# Fitting a minibinder to a Nudix hydrolase surface

How can a small helical protein grip a surface that mixes charged side chains with greasy ones? Charges need partners to repay the water they lose, while nonpolar groups need a close fit. Our target, a Nudix hydrolase domain-containing protein, presents both across its strands and loops.

Target sequence: MKVRHNVRAVLLDEGRLVFLRRGWPGGSPYCTTVGGGVEPYDADLEAALRREVMEEIGATIGAATEFLTLTEPGGKVTVVQHYFRADVLDLDPDRRGGPELDDPDIGDFSPVWVALDASALAALELQPPELAGYLCEQATTWGGA

Starting binder, 78 residues: KGGEIMTKEEFIEYMIEVMVLNNGRNPDVEKFALAHKDEFLDKLDELEKEGAIIDAELFYVMKPFFYKVYKRVKKENQ

This is the structural model for those sequences.
């Protein structure tokens, strides 16, 4: 049984959440967090997180605080998903460079800004459902804090 | 030294599980991967001929190829 670690950023940009809109051929559009797998060359989880945020949306972030861990068992792999909250400090899409995001005209891969409230989150096809549920419950706390 | 050697079929199953979990546990990822399974098998054959060991560490080589196939198919479906 292999154990892999992923890092996921729930980003705040001027009071809104930032997610990625994704789609796969033959499927329906959905949203997920910025993030991905920890690579062998990442010094730690925070380094992996900062790398993924820069690669996927071209952003730098402030202090990152882990707030949720989901362990997802599979048949051949277990993935530990580490969710961090962080504020966006600076964003320039031209700095992106991940293997999945290099097409300048891809609206399907563009970041989306979502109001930090339960109705907006509930209307979003945010994956995974556990994260969506958590954020809906925490929307007032994160918005009032 | 990435651990246990796999068959190509076992590796494809492993790769799909990782990609699904990396992409929001979305079942469309698996559907996509299975629809293009022969391309992934062909790439594994090529890598094996070049001396690669089929183990979990090969994922780091196959991930960019997975997204290369993804980008091509998305462009074709526009």

Every structure and binding effect here is computed, not measured. Changes are always to the binder, and each design is built on, and compared with, the best design so far.

## Design 1

We begin with Arg25→Val, Val29→Ile and Tyr67→Leu. Loop residue Arg25 forms salt bridges with the target's Glu72 and Glu130. Val29 in helix 2 and Tyr67 in helix 3 touch target Trp24, and Tyr67 also hydrogen-bonds to Glu100.

Predicted affinity falls sharply. No reliable complex emerges, so lost charge pairing is only a possible cause.

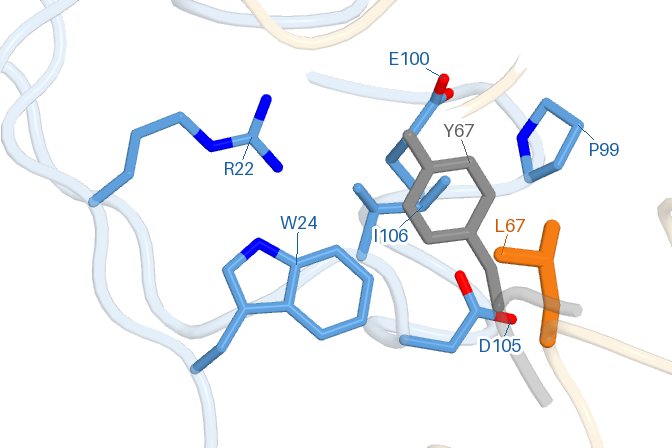
Tyr67→Leu near target Trp24, Pro99 and Glu100, with the old side chain gray, the new one orange and target residues blue. In every panel, a dashed line is a polar contact in that particular model; the text goes by what most predictions agree on, which may be fewer bonds.

## Design 2

Next come Val29→Ala and Tyr70→His, both beside target Trp24. Tyr70, in helix 3, also touches the target's Pro25 and Phe109 and hydrogen-bonds to its Gly23 backbone.

Computed binding goes down. The binder's placement is uncertain, though shrinking both side chains may loosen the fit.

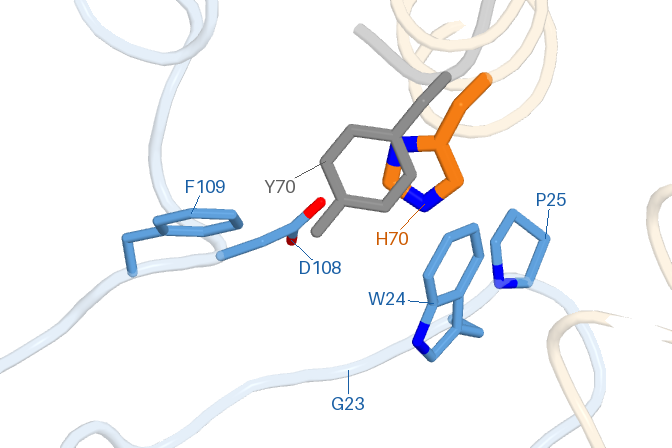
Tyr70→His with target Gly23, Trp24, Pro25 and Phe109.

## Design 3

Here we try Asn23→Leu in helix 1 and Phe66→Ile in helix 3. Both original residues touch target Trp24, and Asn23 hydrogen-bonds to target Arg22.

The predicted effect is negative. Both replacements reach target Ile106, but leucine cannot make the Arg22 hydrogen bond and Ile66 leaves Trp24. The new packing apparently does not compensate.

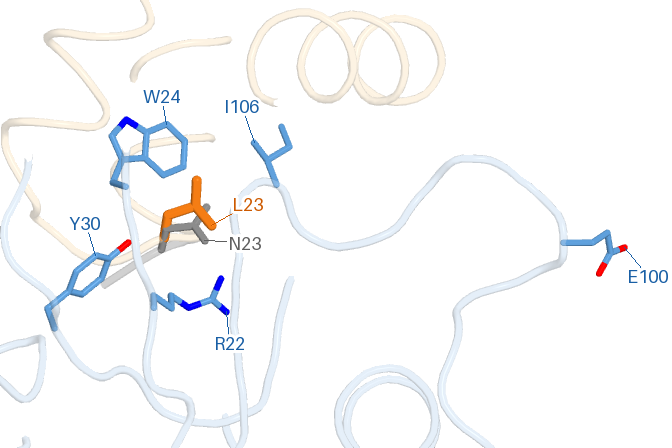
Asn23→Leu among target Arg22, Trp24, Tyr30 and Ile106.

## Design 4

Now take Tyr14→Thr in helix 1 and Phe59→Leu in helix 3. Tyr14 lies against the target's Lys2, Lys76 and Val77, and Phe59 against its Arg4.

Predicted affinity holds about steady, and we keep the starting design. Both smaller side chains merely graze the target, suggesting that neither ring is essential here.

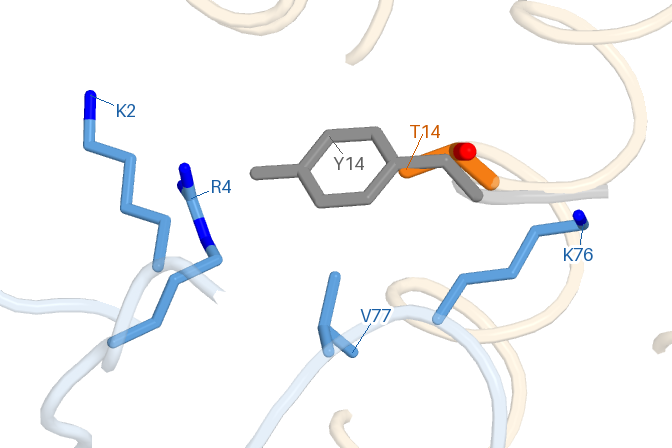
Tyr14→Thr beside target Lys2, Lys76 and Val77.

## Design 5

This design combines Val18→Ala, Leu21→Phe, Arg25→Lys and Tyr67→His. In helix 1, Val18 touches target Arg4 and Val77, and Leu21 touches Glu72 and Val79. Arg25 holds its salt bridges, and Tyr67 contacts target Trp24 and Glu100.

It is expected to be a much weaker binder. Lysine preserves the charge, but without a trustworthy complex we cannot tell which change does the harm.

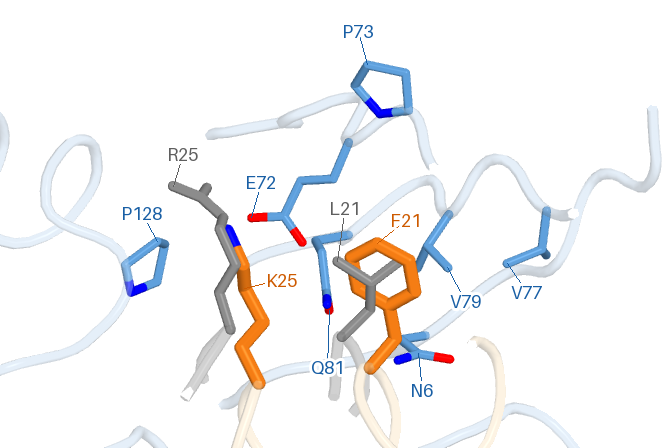
Leu21→Phe and Arg25→Lys near target Glu72, Val79 and Gln81.

## Design 6

Consider Leu21→Ile and Ala56→Glu. Besides its packing, Leu21 makes a backbone hydrogen bond to target Gln81. Ala56, in helix 3, touches target Lys2.

Computed binding goes up, and both changes carry forward. Ile21 keeps the Glu72 and Val79 packing without the hydrogen bond, Glu56 touches Lys2, and binder Tyr14 gains a hydrogen bond to target Arg4. An acid plausibly suits this basic patch, although either change could be responsible.

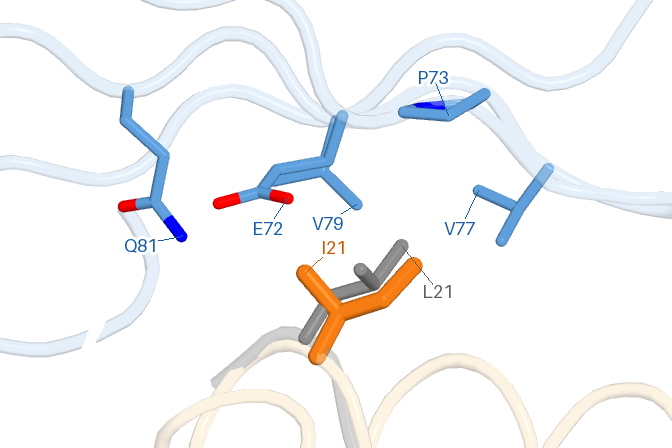
Leu21→Ile against target Glu72, Val77 and Val79.

## Design 7

We turn to Arg25→Tyr and Lys71→Arg. Arg25 pairs with target Glu72 and Glu130, while Lys71, in helix 3, rests on target Ile106.

The predicted effect is strongly negative. Tyr25 hydrogen-bonds to Glu72, and Arg71 shifts to the target's Pro99 backbone and Asp102. A neutral hydrogen bond may be a poor substitute for salt bridges.

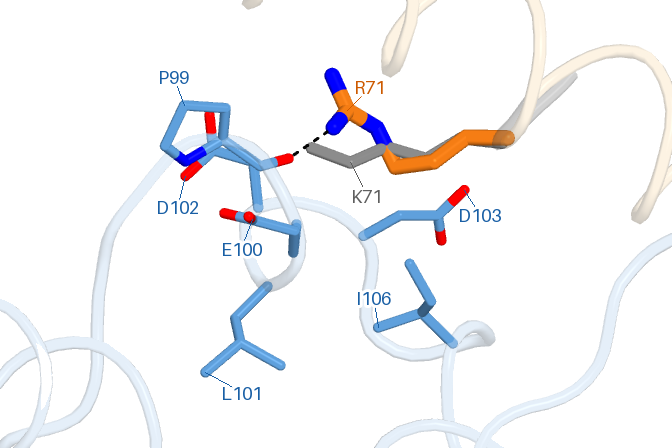
Lys71→Arg near target Pro99, Asp102 and Ile106.

## Design 8

The changes are Asn26→Ser, Phe59→Leu, Tyr60→Arg and Tyr70→His. Loop residue Asn26 touches target Tyr30. In helix 3, Phe59 and Tyr60 meet target Arg4, Tyr60 also reaching Glu39 and Pro40, while Tyr70 contacts Gly23, Trp24, Pro25 and Ile106.

Predicted affinity rises, making this the best design so far. Ser26 stays on Tyr30, while Leu59 and Arg60 only brush the target. His70 keeps the Gly23 hydrogen bond and Trp24 contact, and both it and binder Tyr67 now reach target Phe109. That repacking may help, but His70 also appeared in design 2, so context seems to matter.

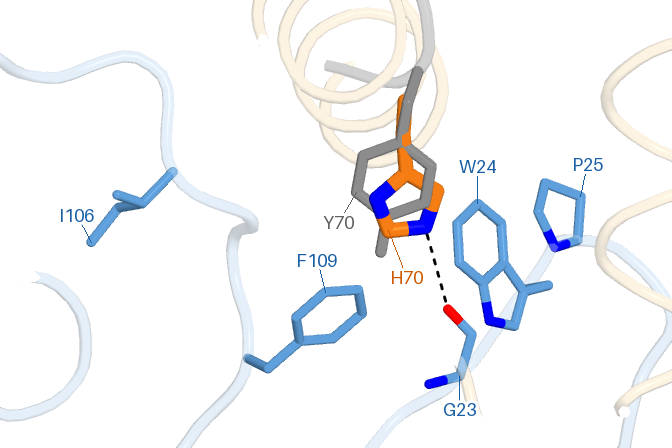
Tyr70→His beside target Gly23, Trp24, Ile106 and Phe109.

## Design 9

Next are Tyr14→Trp, Asn22→Glu, Glu57→Tyr and Lys63→Gln. Tyr14 hydrogen-bonds to target Arg4, and Asn22, in helix 1, to Asn6 and Arg8. In helix 3, Glu57 has no lasting contact, while Lys63 pairs with target Glu39 but sits near the like-charged Arg4.

Computed binding is essentially unchanged, so we keep design 8. Glu22 adds a salt bridge to Arg8 and Tyr57 hydrogen-bonds to target Lys2, but Trp14 makes only glancing contact and Gln63 disengages. Gains and losses may cancel.

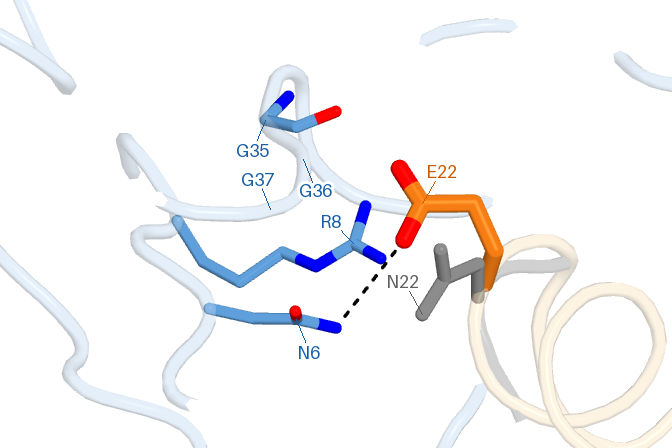
Asn22→Glu with target Asn6, Arg8 and Gly36.

## Design 10

Now we try Val29→Ala, Leu58→Ala and Lys63→Gln. Val29 touches target Trp24, Leu58 in helix 3 has no steady partner, and Lys63 lies between target Glu39 and Arg4.

This is expected to be a stronger binder, and all three changes stay. Ala29 still reaches Trp24, Ala58 remains out of contact, and Gln63 skims Arg4 and Glu39. Relieving repulsion may outweigh the lost salt bridge, although Gln63 brought no net gain with its companions in design 9.

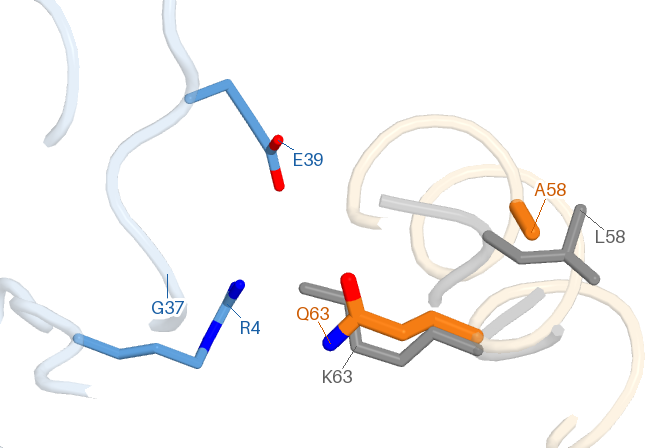
Lys63→Gln and Leu58→Ala, shown with target Arg4 and Glu39.

## Design 11

Take Tyr14→His, Glu56→Gln and Tyr67→Gln. Tyr14 touches target Lys2, Lys76 and Val77. Glu56 now forms a salt bridge with target Arg4, and Tyr67 covers Ile106, Gly107 and Phe109.

Computed binding goes down steeply, and no dependable pose is found. Losing the charge pair and Tyr67's ring are both plausible causes.

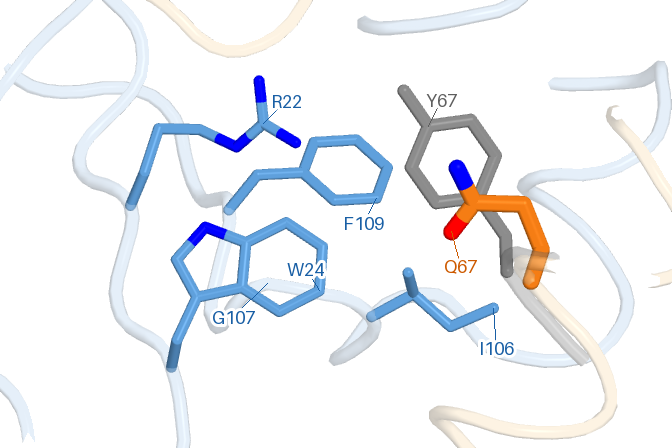
Tyr67→Gln near target Ile106, Gly107 and Phe109.

## Design 12

Here the changes are Glu13→Ala and Tyr67→Ala. Glu13, in helix 1, pairs with target Lys76, and Tyr67 lies on the loop around target Ile106.

Predicted affinity falls. Ala13 touches Lys76 without a salt bridge, Ala67 loses steady contact, and binder His70 leaves target Phe109. Tyr67 may therefore support its neighbor, though the lost charge could also matter.

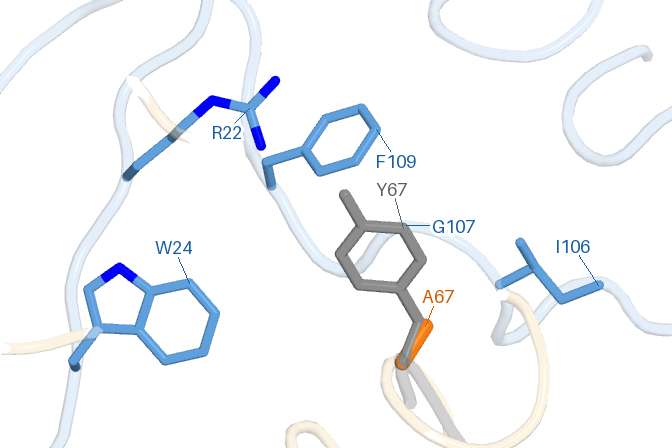
Tyr67→Ala with target Trp24, Ile106, Gly107 and Phe109.

## Design 13

We combine Asn22→Lys, Ser26→Tyr, Phe32→Leu and Pro64→Arg. Asn22 bonds to target Asn6 and Arg8, and Ser26 touches Tyr30. Phe32 in helix 2 meets target Trp24 and Pro25, and Pro64 in helix 3 meets Asp105.

The predicted effect is large and negative. Lysine could repel Arg8, but the complex is too uncertain to confirm that.

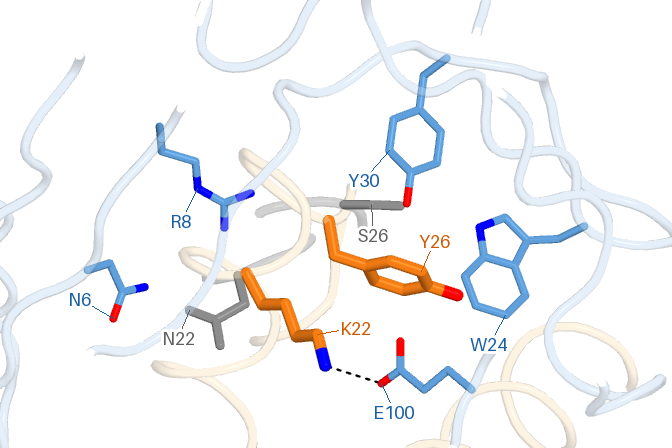
Asn22→Lys and Ser26→Tyr near target Asn6, Arg8 and Tyr30.

## Design 14

Next come Asn23→Val, Gly24→Thr and Leu59→Thr. Asn23 hydrogen-bonds to target Arg22 and Tyr30, the neighboring Gly24 grazes target Thr32 and Gln127, and Leu59 touches Arg4.

We get what is expected to be a far weaker binder, with no credible pose. As in design 3, the amide at position 23 is gone, and replacing glycine may also strain the turn.

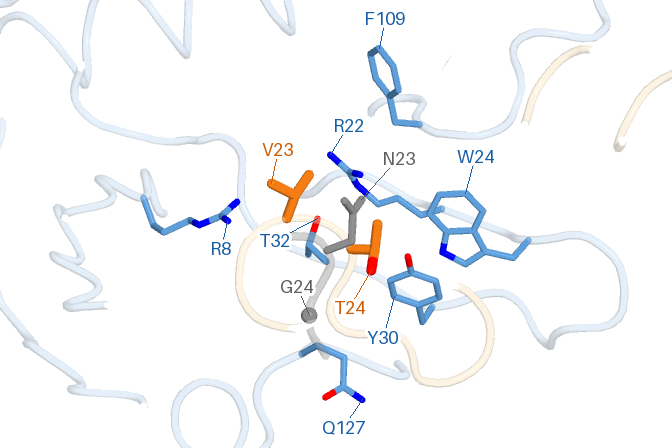
Asn23→Val and Gly24→Thr among target Arg22, Tyr30, Thr32 and Gln127.

## Design 15

Helix 3 receives Leu59→Tyr, Pro64→Tyr and Tyr67→Phe. The original residues touch target Arg4, Asp105 and the Ile106 loop, respectively.

Predicted affinity falls a long way. Tyr59 stays on Arg4, but Tyr64 moves to target Pro99 and Phe67 to Glu100. Keeping a ring at 67 does not preserve the fit here, perhaps because replacing proline alters the helix.

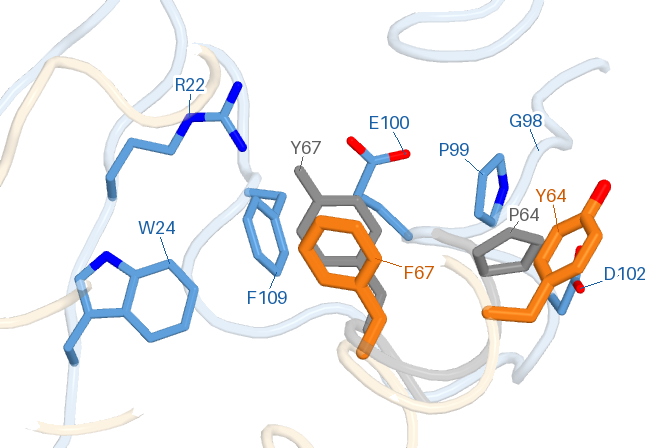
Tyr67→Phe and Pro64→Tyr near target Pro99, Glu100 and Phe109.

## Design 16

Consider Ala29→Ile, Arg60→Phe and Pro64→Asn. These positions contact target Trp24, Glu39 and Asp105, respectively.

Computed binding goes down markedly. Ile29 keeps Trp24, Phe60 finds no steady partner, and Asn64 shifts to target Pro99. Binder Tyr67 loses target Ile106 and Gly107, again suggesting that Pro64 helps position this region.

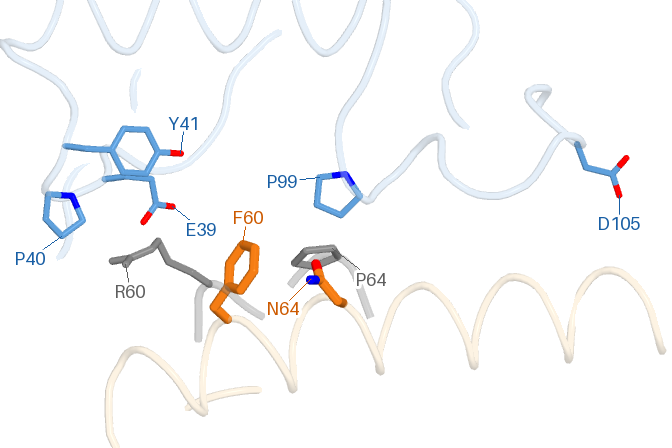
Arg60→Phe and Pro64→Asn with target Glu39, Pro99 and Asp105.

## Design 17

Now take Arg25→Trp, Lys68→Arg and His70→Tyr. Arg25 engages target Glu72 and the Pro73 backbone. Lys68, in helix 3, has no regular partner, while His70 meets target Gly23, Trp24 and Phe109.

The predicted effect is heavily negative. With the pose unresolved, losing Arg25 is a suspect, but the restored tyrosine is not cleared.

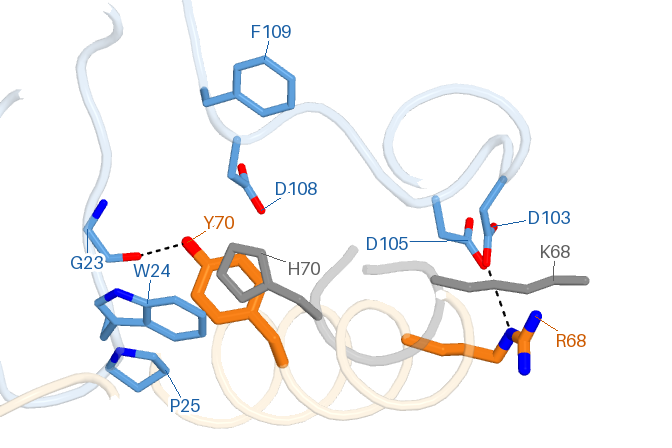
His70→Tyr and Lys68→Arg, shown with target Gly23, Trp24 and Phe109.

## Design 18

We try Arg25→His, Ala29→Ser and Tyr67→His. The original residues engage target Glu72, Trp24 and the Ile106 loop, respectively.

Predicted affinity falls substantially. Ser29 stays on Trp24, but His25 scarcely reaches Glu72, His67 loses steady contact, and binder His70 leaves target Phe109. Weakened contact on both sides of the site probably explains the result.

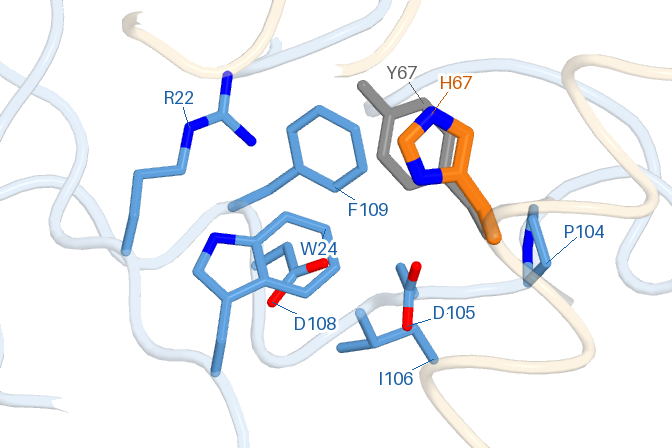
Tyr67→His near target Trp24, Ile106 and Phe109.

## What this target wants

Design 10 is the best overall, with a confidently modelled interface and much stronger predicted binding than the start. It carries Leu21→Ile, Asn26→Ser, Val29→Ala, Ala56→Glu, Leu58→Ala, Phe59→Leu, Tyr60→Arg, Lys63→Gln and Tyr70→His.

Final sequence: KGGEIMTKEEFIEYMIEVMVINNGRSPDAEKFALAHKDEFLDKLDELEKEGAIIDEEALRVMQPFFYKVHKRVKKENQ

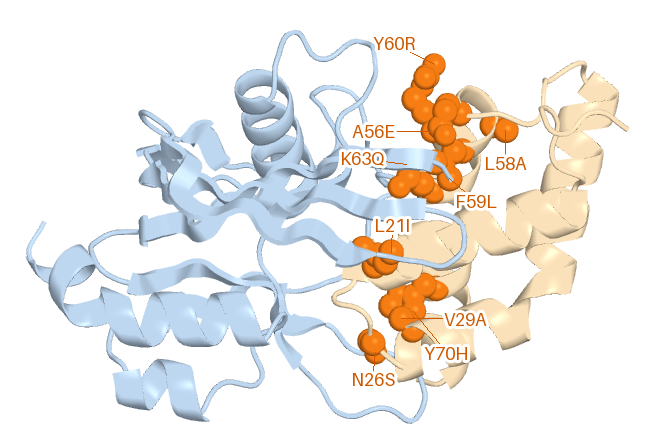
The whole final complex, with the target pale blue, the binder pale orange and side chains that differ from the start as orange spheres.

Because changes always come in groups, individual roles remain inferences. The predictions favor arginine at 25 facing target Glu72, and acids at 13 and 56 facing target Lys76 and Arg4. They favor asparagine at 23 for target Arg22, and a hydrogen-bonding side chain at 22 for Asn6. The binder's Glu17, never varied, bonds to the target backbone from Gly75 to Val77.

For packing, they favor aliphatic residues at 18 and 21 over target Val77 and Val79, and Ala29, Phe32, Phe66 and His70 around target Trp24. Tyrosine at 67 covers target Ile106 and Phe109, apparently helped by proline at 64.

The predictions argue against replacing the binder's Asn23, Arg25, Pro64 or Tyr67, since every design that does so is computed to bind more weakly. More tentatively, they favor a neutral side chain at 63 and avoiding lysine at 22, where positive charge would sit beside the target's arginines.